The target is a STAS/SEC14 domain-containing protein from Lysobacter, possibly one domain of it, with the sequence: MDATWGHEDESPPESPPDDFGPVTMQWDRSIPGVLRVVIHGIGGDADAALRRWLYNFNMAREAGLRRILVVLELDGPQISEPRLARMIAAVASTDVGEFRVAIVQTRIERQNNDELGVLIAIEHGITARVFPDERSALVWLHYGER

The starting design is an 85-residue minibinder with the sequence: MRRRGMSRAEIREEIEELREEAAKLEAQIKEVRIEIHALFEALEAAGGDDEEIEEQIKGLRKILRDLYKRPIAVWREIEELLEEL

Predicted complex (target, then binder):
């Protein structure tokens, strides 16, 4: 059905709920027990990043999955530490304590910002780690502590 | 690593030592997280603006940065040794 959408009375559209920034996300469920997502594009927007994280946690939850592998292929500016902290606090306020999250960052010059985000997430009790490649991420997803 | 030429008993001993190392590392990460959490509670009680508490948190974050990657390497080494048995 290619009918044109109109506004609905179900909820007011005060902001676009699916604005993920100038990125594409490709999901792959071929790895047993893991939601794999590859994110391409331009990062640096903490609000868009928050929406992507909440979307992916919800997708995993709906699929009965508790292990997420996120492969980052983003360009653009770093998210500042204060904005990163606010974003991760918002993620932590949702029901994510049973998740195990591996982030793959192959670009060494971008690893520091991802590591900062993971360290903040660990502080909030989120089980997360950054890896240089998918193999090491999968080893940790399967064998790391619960 | 001592893969070639090790007896099975030597391999099993090495695996057990590595498992103990991984457990220690994970316990250390947990302890640092708990301490950071306690400092965040103290910071909130102080009104959210205390330079000494903030510096203590920064110090623990550096320790956490050194720790959090180390168990992965240990588990990979255990996995490699298990394949020798």
């Amino acid at each position: 059905m290619d009918a044109t959408w109109g506004h609905e009375d179900e909820s007011p559209p005060e902001s676009p709920p699916d604005d993920f920034g100038p990125v594409t996300m490709q999901w792959d469920r071929s790895i047993p027990g893991v939601l794999r997502v590859v994110i391409h594009g331009i990062g640096g927007d903490a609000d868009a990043a928050l929406r992507r994280w909440l979307y992916n946690f919800n997708m995993a939850r709906e699929a009965g999955l508790r292990r997420i592998l996120v492969v980052l292929e983003l360009d653009g500016p770093q998210i500042s530490e204060p904005r990163l902290a606010r974003m991760i606090a918002a993620v932590a306020s949702t029901d994510v304590g049973e998740f195990r999250v591996a982030i793959v960052q192959t670009r060494i010059e971008r690893q520091n910002n991802d590591e900062l985000g993971v360290l903040i997430a660990i502080e909030h009790g989120i089980t997360a780690r950054v890896f240089p490649d998918e193999r090491s991420a999968l080893v940790w997803l399967h064998y790391g502590e619960r | 690593m001592r893969r070639r030429g090790m007896s099975r008993a030597e391999i099993r001993e090495e695996i057990e030592e590595l498992r103990e190392e991984a457990a220690k590392l994970e316990a250390q990460i947990k302890e640092v997280r708990i301490e950071i959490h306690a400092l965040f509670e103290a910071l909130e009680a102080a009104g959210g603006d205390d330079e000494e508490i903030e510096e203590q948190i920064k110090g623990l974050r550096k320790i956490l940065r050194d720790l959090y990657k180390r168990p992965i390497a240990v588990w990979r080494e255990i996995e490699e040794l298990l394949e020798e048995l």

The site combines a helix bearing Glu115, Leu119, Ile122 and Glu123, a strand bearing Arg129 and Phe131, and a second helix running from Arg135 to Gly144, followed by Glu145 and Arg146. Residues numbered above 100 belong to the target throughout, and lower numbers to the binder. The binder starts with Leu64 and Tyr68 against Leu119 and Ile122, Ile72 against Phe131, and Trp75 against Tyr143. Salt bridges join Glu26 to Arg129, Arg61 to Glu123, and Lys69 to Glu115. All structures are modelled, and every effect reported rests on a computed assessment of the interface, not on measurement.

The first design changes Glu79 to Ala, in the binder's second helix, and is predicted to bind far more tightly. The glutamate only grazes Val139, whereas the alanine sits against Arg135, Ser136 and Val139, although Lys69 no longer packs against Glu115. A shorter side chain making fuller contact suggests that the two helices can approach more closely once the long one is gone. This becomes the best design so far, and Ala79 is carried forward.

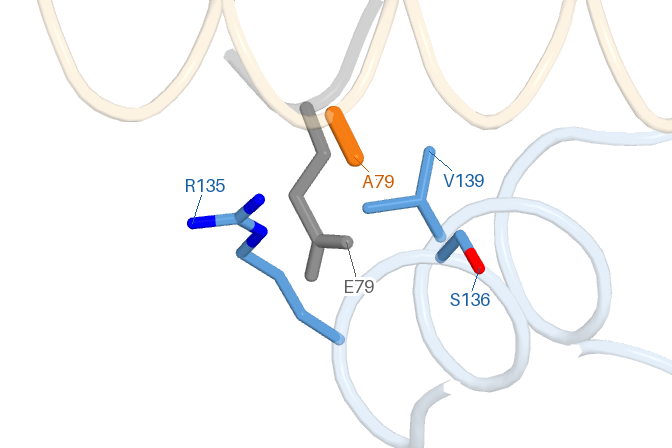
Glu79 to Ala beside Arg135, Ser136 and Val139, with the old binder laid onto the new pose, the old side chain in gray, the new one in orange and target residues in blue. The close-ups each come from a single predicted structure, whose polar contacts are dashed; the text goes by what most predictions agree on, which may be fewer bonds.

Substituting Ile72 to Val is predicted to be neutral. Both side chains lie against Arg129 and Phe131, so the extra carbon of isoleucine appears dispensable. Nearby, Tyr68 gains a hydrogen bond to Glu115 and loses contact with Arg129, while Lys69 returns to Glu115. Ile72 is retained.

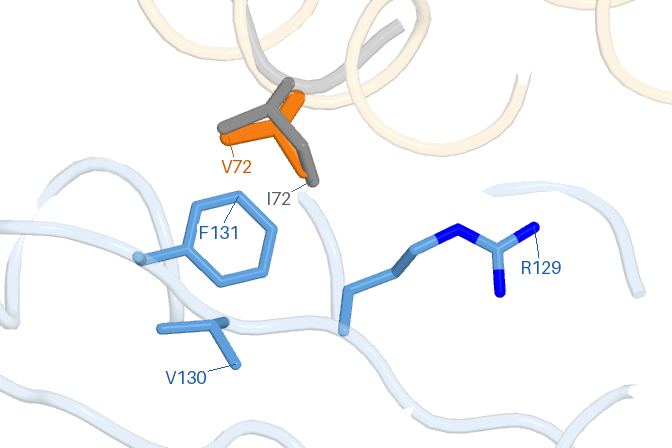
Ile72 to Val, with target residues Arg129, Val130 and Phe131.

The next design combines Ala23 to Tyr with Arg76 to Ile and ranks better. In the first helix, Ala23 makes no lasting contact, but tyrosine is long enough to hydrogen-bond to the backbone of Tyr143 and rest against Gly144 and Glu145. Arg19 also comes into contact with Tyr143. In the second helix, Ile76 keeps the arginine's contacts with Pro132 and Ser136 while giving up a salt bridge to Asp133. The added reach at position 23 is a plausible source of the gain, but the two effects cannot be separated. Both substitutions are carried forward.

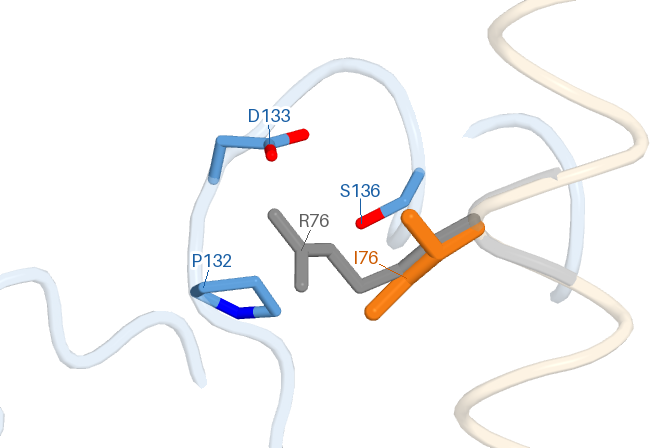
Arg76 to Ile, with target residues Pro132, Asp133 and Ser136.

A design with Lys69 to Arg, Pro71 to Asn and Leu82 to Phe, all in the second helix, is favored by the calculation. Where the lysine only brushes Glu115, the arginine lies against it and forms a salt bridge. Pro71 has no steady partner, whereas Asn71 hydrogen-bonds to Arg129, and removing a proline may also regularize the helix. Phe82 keeps the leucine's contact with Val139 and extends to Tyr143, a suitable neighbor for an aromatic ring. Trp75 gains contact with Phe131, and Ile76 loses Ser136. No single substitution can be credited, and all three enter the best design so far.

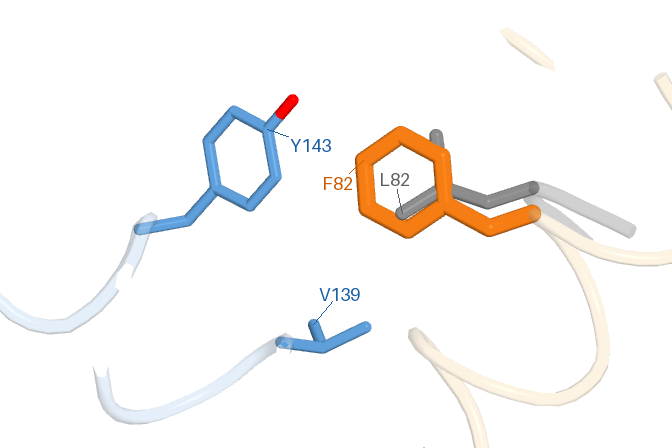
Leu82 to Phe, with target residues Val139 and Tyr143.

Pairing Lys30 to Glu with Ile72 to Val leaves the ranking about the same. Glu30 forms a salt bridge with Arg146 where the lysine had no stable contact, and Val72 preserves the packing on Arg129 and Phe131. Glu26 trades its salt bridge with Arg129 for contact with Arg146 and backbone hydrogen bonds to Glu145 and Arg146, while Glu20 and Tyr23 lose their hold on Arg146. The end of the target chain seems to exchange partners without net benefit, and neither substitution is kept.

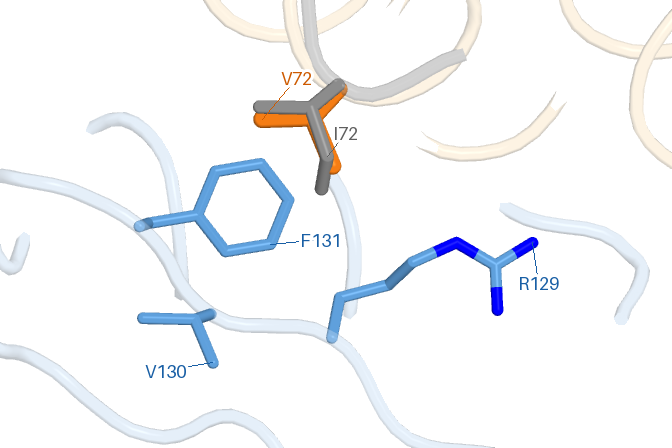
Ile72 to Val, shown beside Arg129, Val130 and Phe131 of the target.

With Arg61 to Leu and Asn71 to Ser, the design is predicted to bind far more weakly. Beforehand, Arg61 lies along Glu123 in a salt bridge and Asn71 hydrogen-bonds to Arg129. The variant cannot be placed reliably on the target, so its contacts are unknown. Leucine cannot pair with a carboxylate, and serine may be too short to reach Arg129. Since earlier designs dock with proline at position 71, suspicion falls more on the loss of Arg61, though this is not tested alone. Both substitutions are discarded.

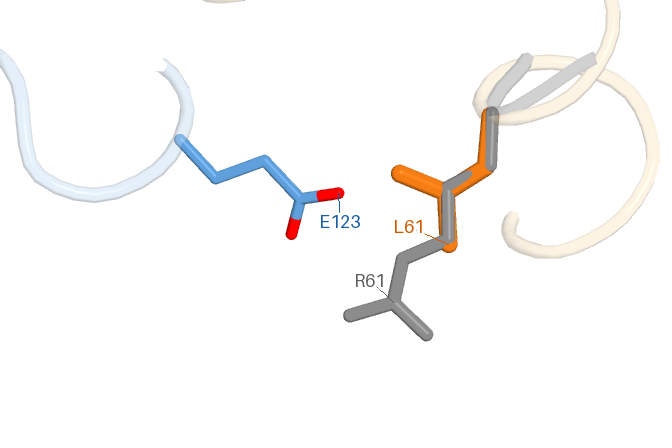
Arg61 to Leu near Glu123, with the variant laid onto the earlier design's pose.

Changing Glu51 to Pro has no appreciable predicted effect. Neither residue engages the target, and the position lies near the start of the second helix, where proline is generally easier to accommodate than in the middle. Glu51 stays.

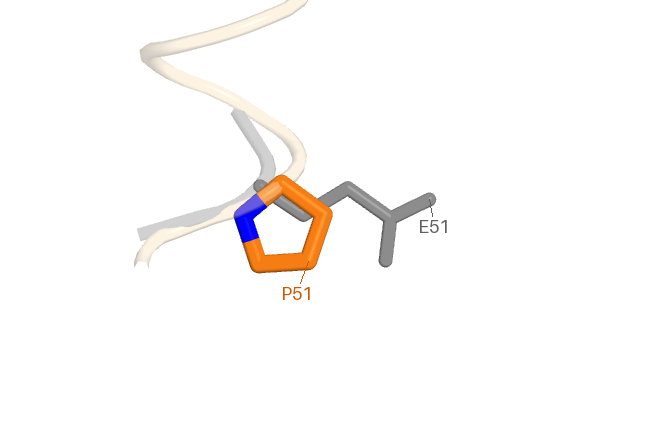
Glu51 to Pro, with no target residue close enough to be drawn.

Arg69 to Asn ranks about level with the best design so far. The shorter, uncharged asparagine loses the salt bridge to Glu115 and scarcely reaches it, but Arg65, one helical turn away, forms a salt bridge in its place. This handover may explain the tolerance, and it indicates that Arg69 itself is not essential. The arginine is nevertheless retained.

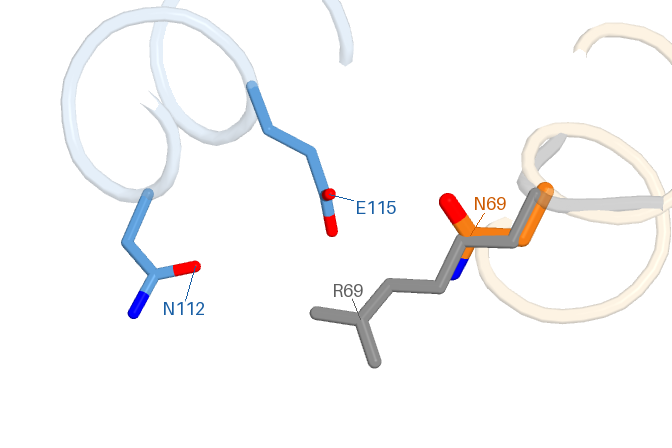
Arg69 to Asn, with target residues Asn112 and Glu115.

The combination of Tyr23 to Asp, Glu26 to Trp and Ile72 to Glu is predicted to be strongly deleterious. Asp23 loses the tyrosine's hydrogen bond and packing, keeping only a marginal contact with Glu145. Trp26 lies against Arg129 and Arg146 but cannot form a salt bridge. Glu72 abandons the packing on Arg129 and Phe131 and brings a negative charge close to Glu115. The Glu20 salt bridge to Arg146 and the packing of Arg69 on Glu115 also disappear. Replacing a central nonpolar contact with likely repulsion could be costly, but the blame may be shared, and none of these substitutions is adopted.

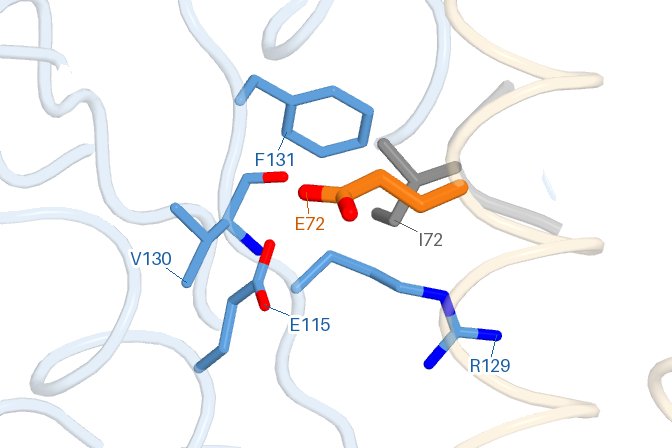
Ile72 to Glu, with target residues Glu115, Arg129, Val130 and Phe131.

For Val74 to Thr, the calculation shows no real preference. Threonine has nearly the shape of valine, and neither makes a sustained contact with the target from this position in the second helix. Val74 remains.

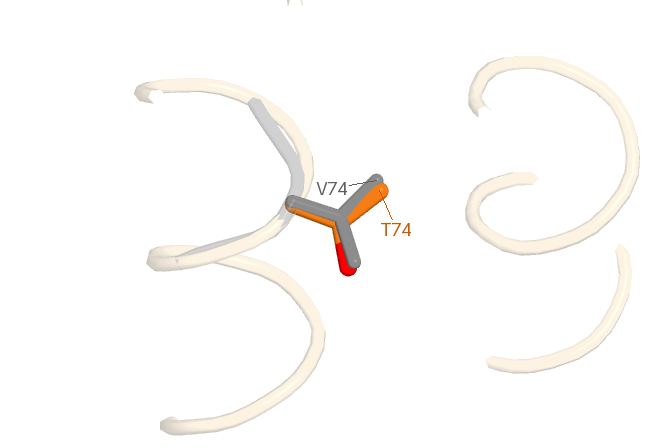
Val74 to Thr, which has no target residue near enough to show.

A design carrying Glu26 to Asp and Ile72 to Val is predicted to bind about as tightly as the best design so far. Each side chain is shortened by one carbon and keeps its role: Asp26 pairs with Arg129, and Val72 rests on Arg129 and Phe131. Arg33 adds a hydrogen bond to the backbone of Ile122, with no evident gain. The longer residues are kept.

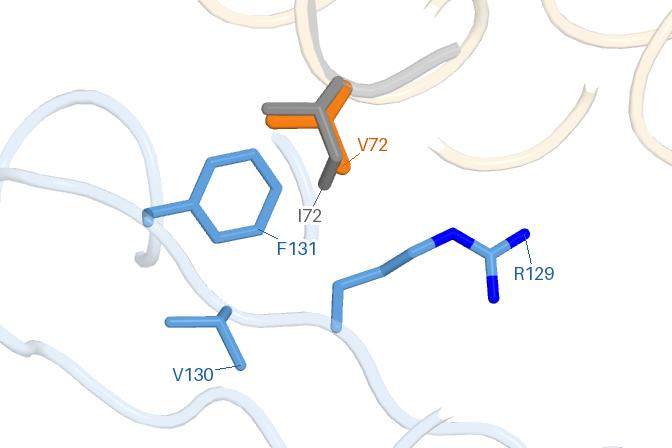
Ile72 to Val, drawn with Arg129, Val130 and Phe131.

Ile34 to Leu together with Ile72 to Val is predicted to be neutral. Position 34, in the first helix, makes no regular contact with the target as either isomer, and valine again reproduces the contacts of Ile72. The best design so far is unchanged.

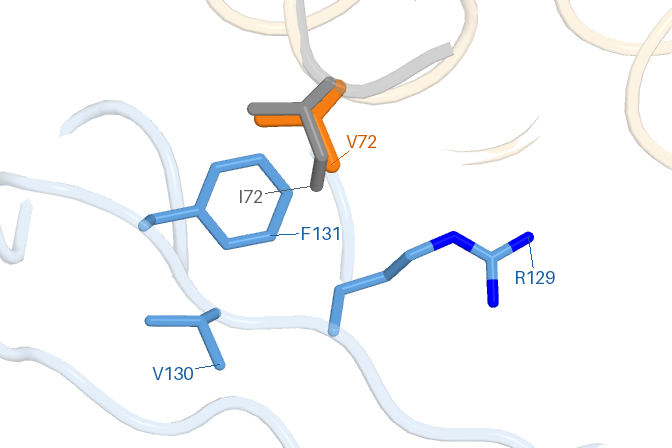
Ile72 to Val next to the target's Arg129, Val130 and Phe131.

Glu26 to Asp on its own ranks neither better nor worse. The salt bridge with Arg129 survives, presumably because the flexible arginine can meet a carboxylate at either length. Elsewhere, Arg65 gains contact with Glu115, while Glu20 parts from Arg146 and Leu64 from Ile122. Glu26 is retained.

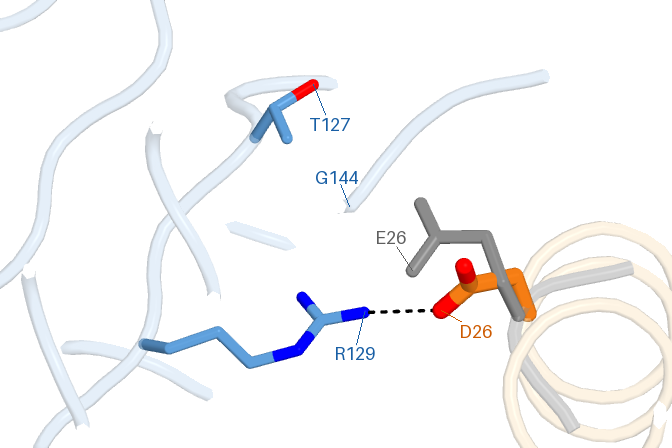
Glu26 to Asp, with target residues Thr127, Arg129 and Gly144.

Combining Arg19 to Met with Ala79 to Asp makes little difference to predicted binding. Met19 still lies against Tyr143 but cannot make the arginine's hydrogen bond to its backbone. Asp79 keeps the contacts with Ser136 and Val139 and adds a salt bridge to Arg135, at the price of approaching the like-charged Asp133. Although the two substitutions could offset each other, the tolerance of aspartate suggests that the difficulty with Glu79 is its length more than its charge. Neither is carried forward.

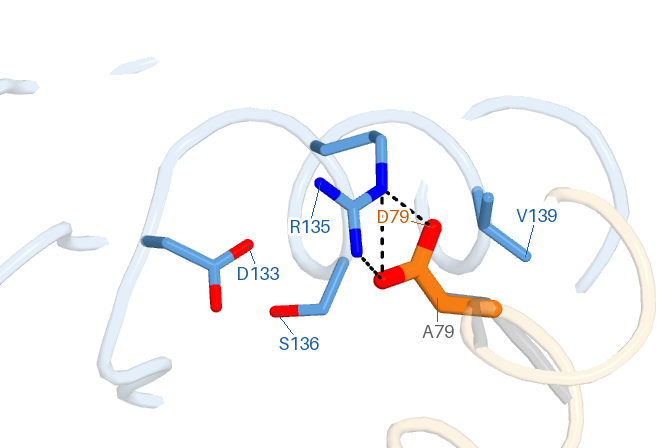
Ala79 to Asp, with target residues Asp133, Arg135, Ser136 and Val139.

Ile76 to Thr is neither favored nor disfavored. Isoleucine rests on Pro132, whereas the smaller, more polar threonine only skims Phe131, Pro132 and Ser136. Close packing here therefore seems to contribute little. Ile76 stays in place.

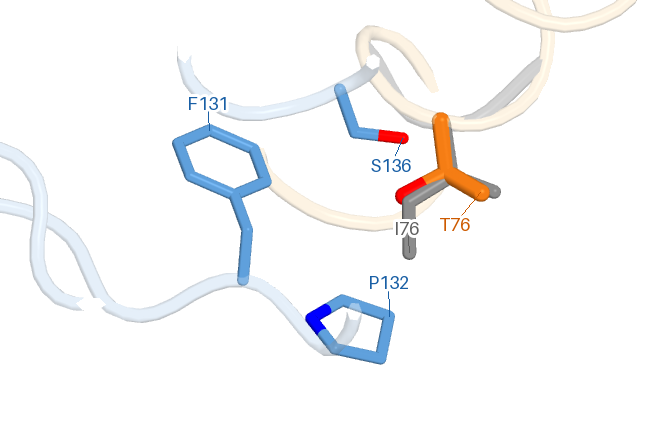
Ile76 to Thr, with target residues Phe131, Pro132 and Ser136.

Tyr23 to Arg ranks about the same as the best design so far. The arginine gives up the hydrogen bond to Tyr143 and the contacts with Gly144 and Arg146, but stays against Glu145 and forms a salt bridge with it. Lys30 gains a hydrogen bond to the backbone of Arg146, while the contacts of Glu20 with Arg146 and Leu64 with Ile122 lapse. Either long side chain can apparently serve this end of the target, by different chemistry. Tyr23 is kept.

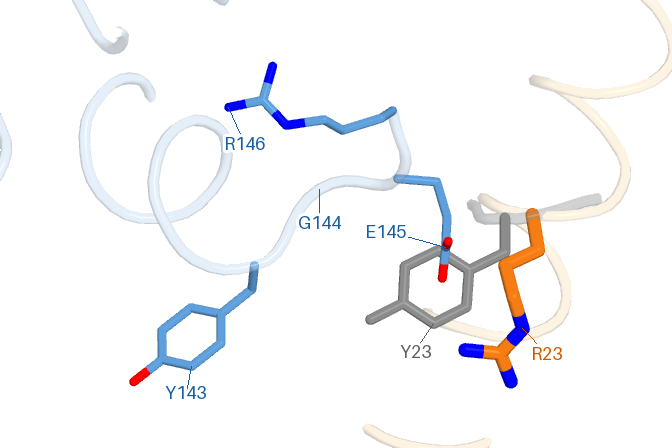
Tyr23 to Arg, with target residues Tyr143, Gly144, Glu145 and Arg146.

The best design overall carries Ala23 to Tyr, Lys69 to Arg, Pro71 to Asn, Arg76 to Ile, Glu79 to Ala and Leu82 to Phe. It ranks far better than the start, and its interface is predicted with confidence.

Its sequence is: MRRRGMSRAEIREEIEELREEAYKLEAQIKEVRIEIHALFEALEAAGGDDEEIEEQIKGLRKILRDLYRRNIAVWIEIAELFEEL

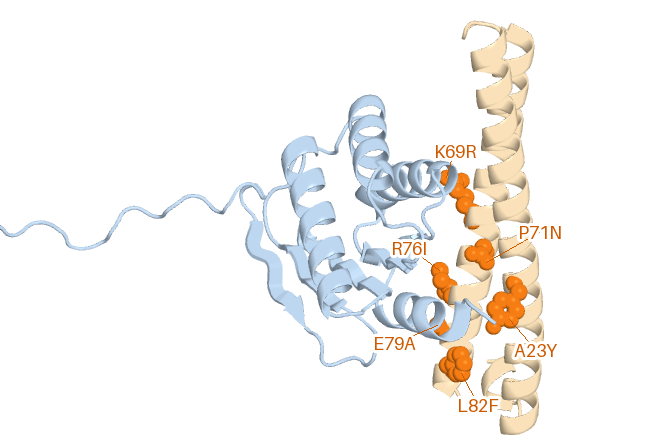
The whole final complex, with the target in pale blue, the binder in pale orange and the side chains that differ from the start as orange spheres.

Against this target, the predictions favor a largely nonpolar face on the binder's second helix. Leu64 and Tyr68 cover Leu119 and Ile122, and Trp75 spans Phe131, Val139, Trp140 and Tyr143, although these three binder residues are never varied. Isoleucine or valine suits position 72 against Phe131, and Phe82 fits beside Val139 and Tyr143. The clearest preference is for a short side chain at position 79, facing Ser136 and Val139.

Around this face, the favored designs offer complementary polar groups: Arg61 for Glu123, an arginine at 65 or 69 for Glu115, and Asn71 with an acid at 26 for Arg129. Position 23 takes a long side chain, tyrosine or arginine, that reaches Glu145. The calculation argues against glutamate at 79 and, less specifically, against removing Arg61 and Asn71 together or combining acids at 23 and 72 with tryptophan at 26. Further salt bridges at the rim, and the substitutions tried away from the interface, bring no predicted gain.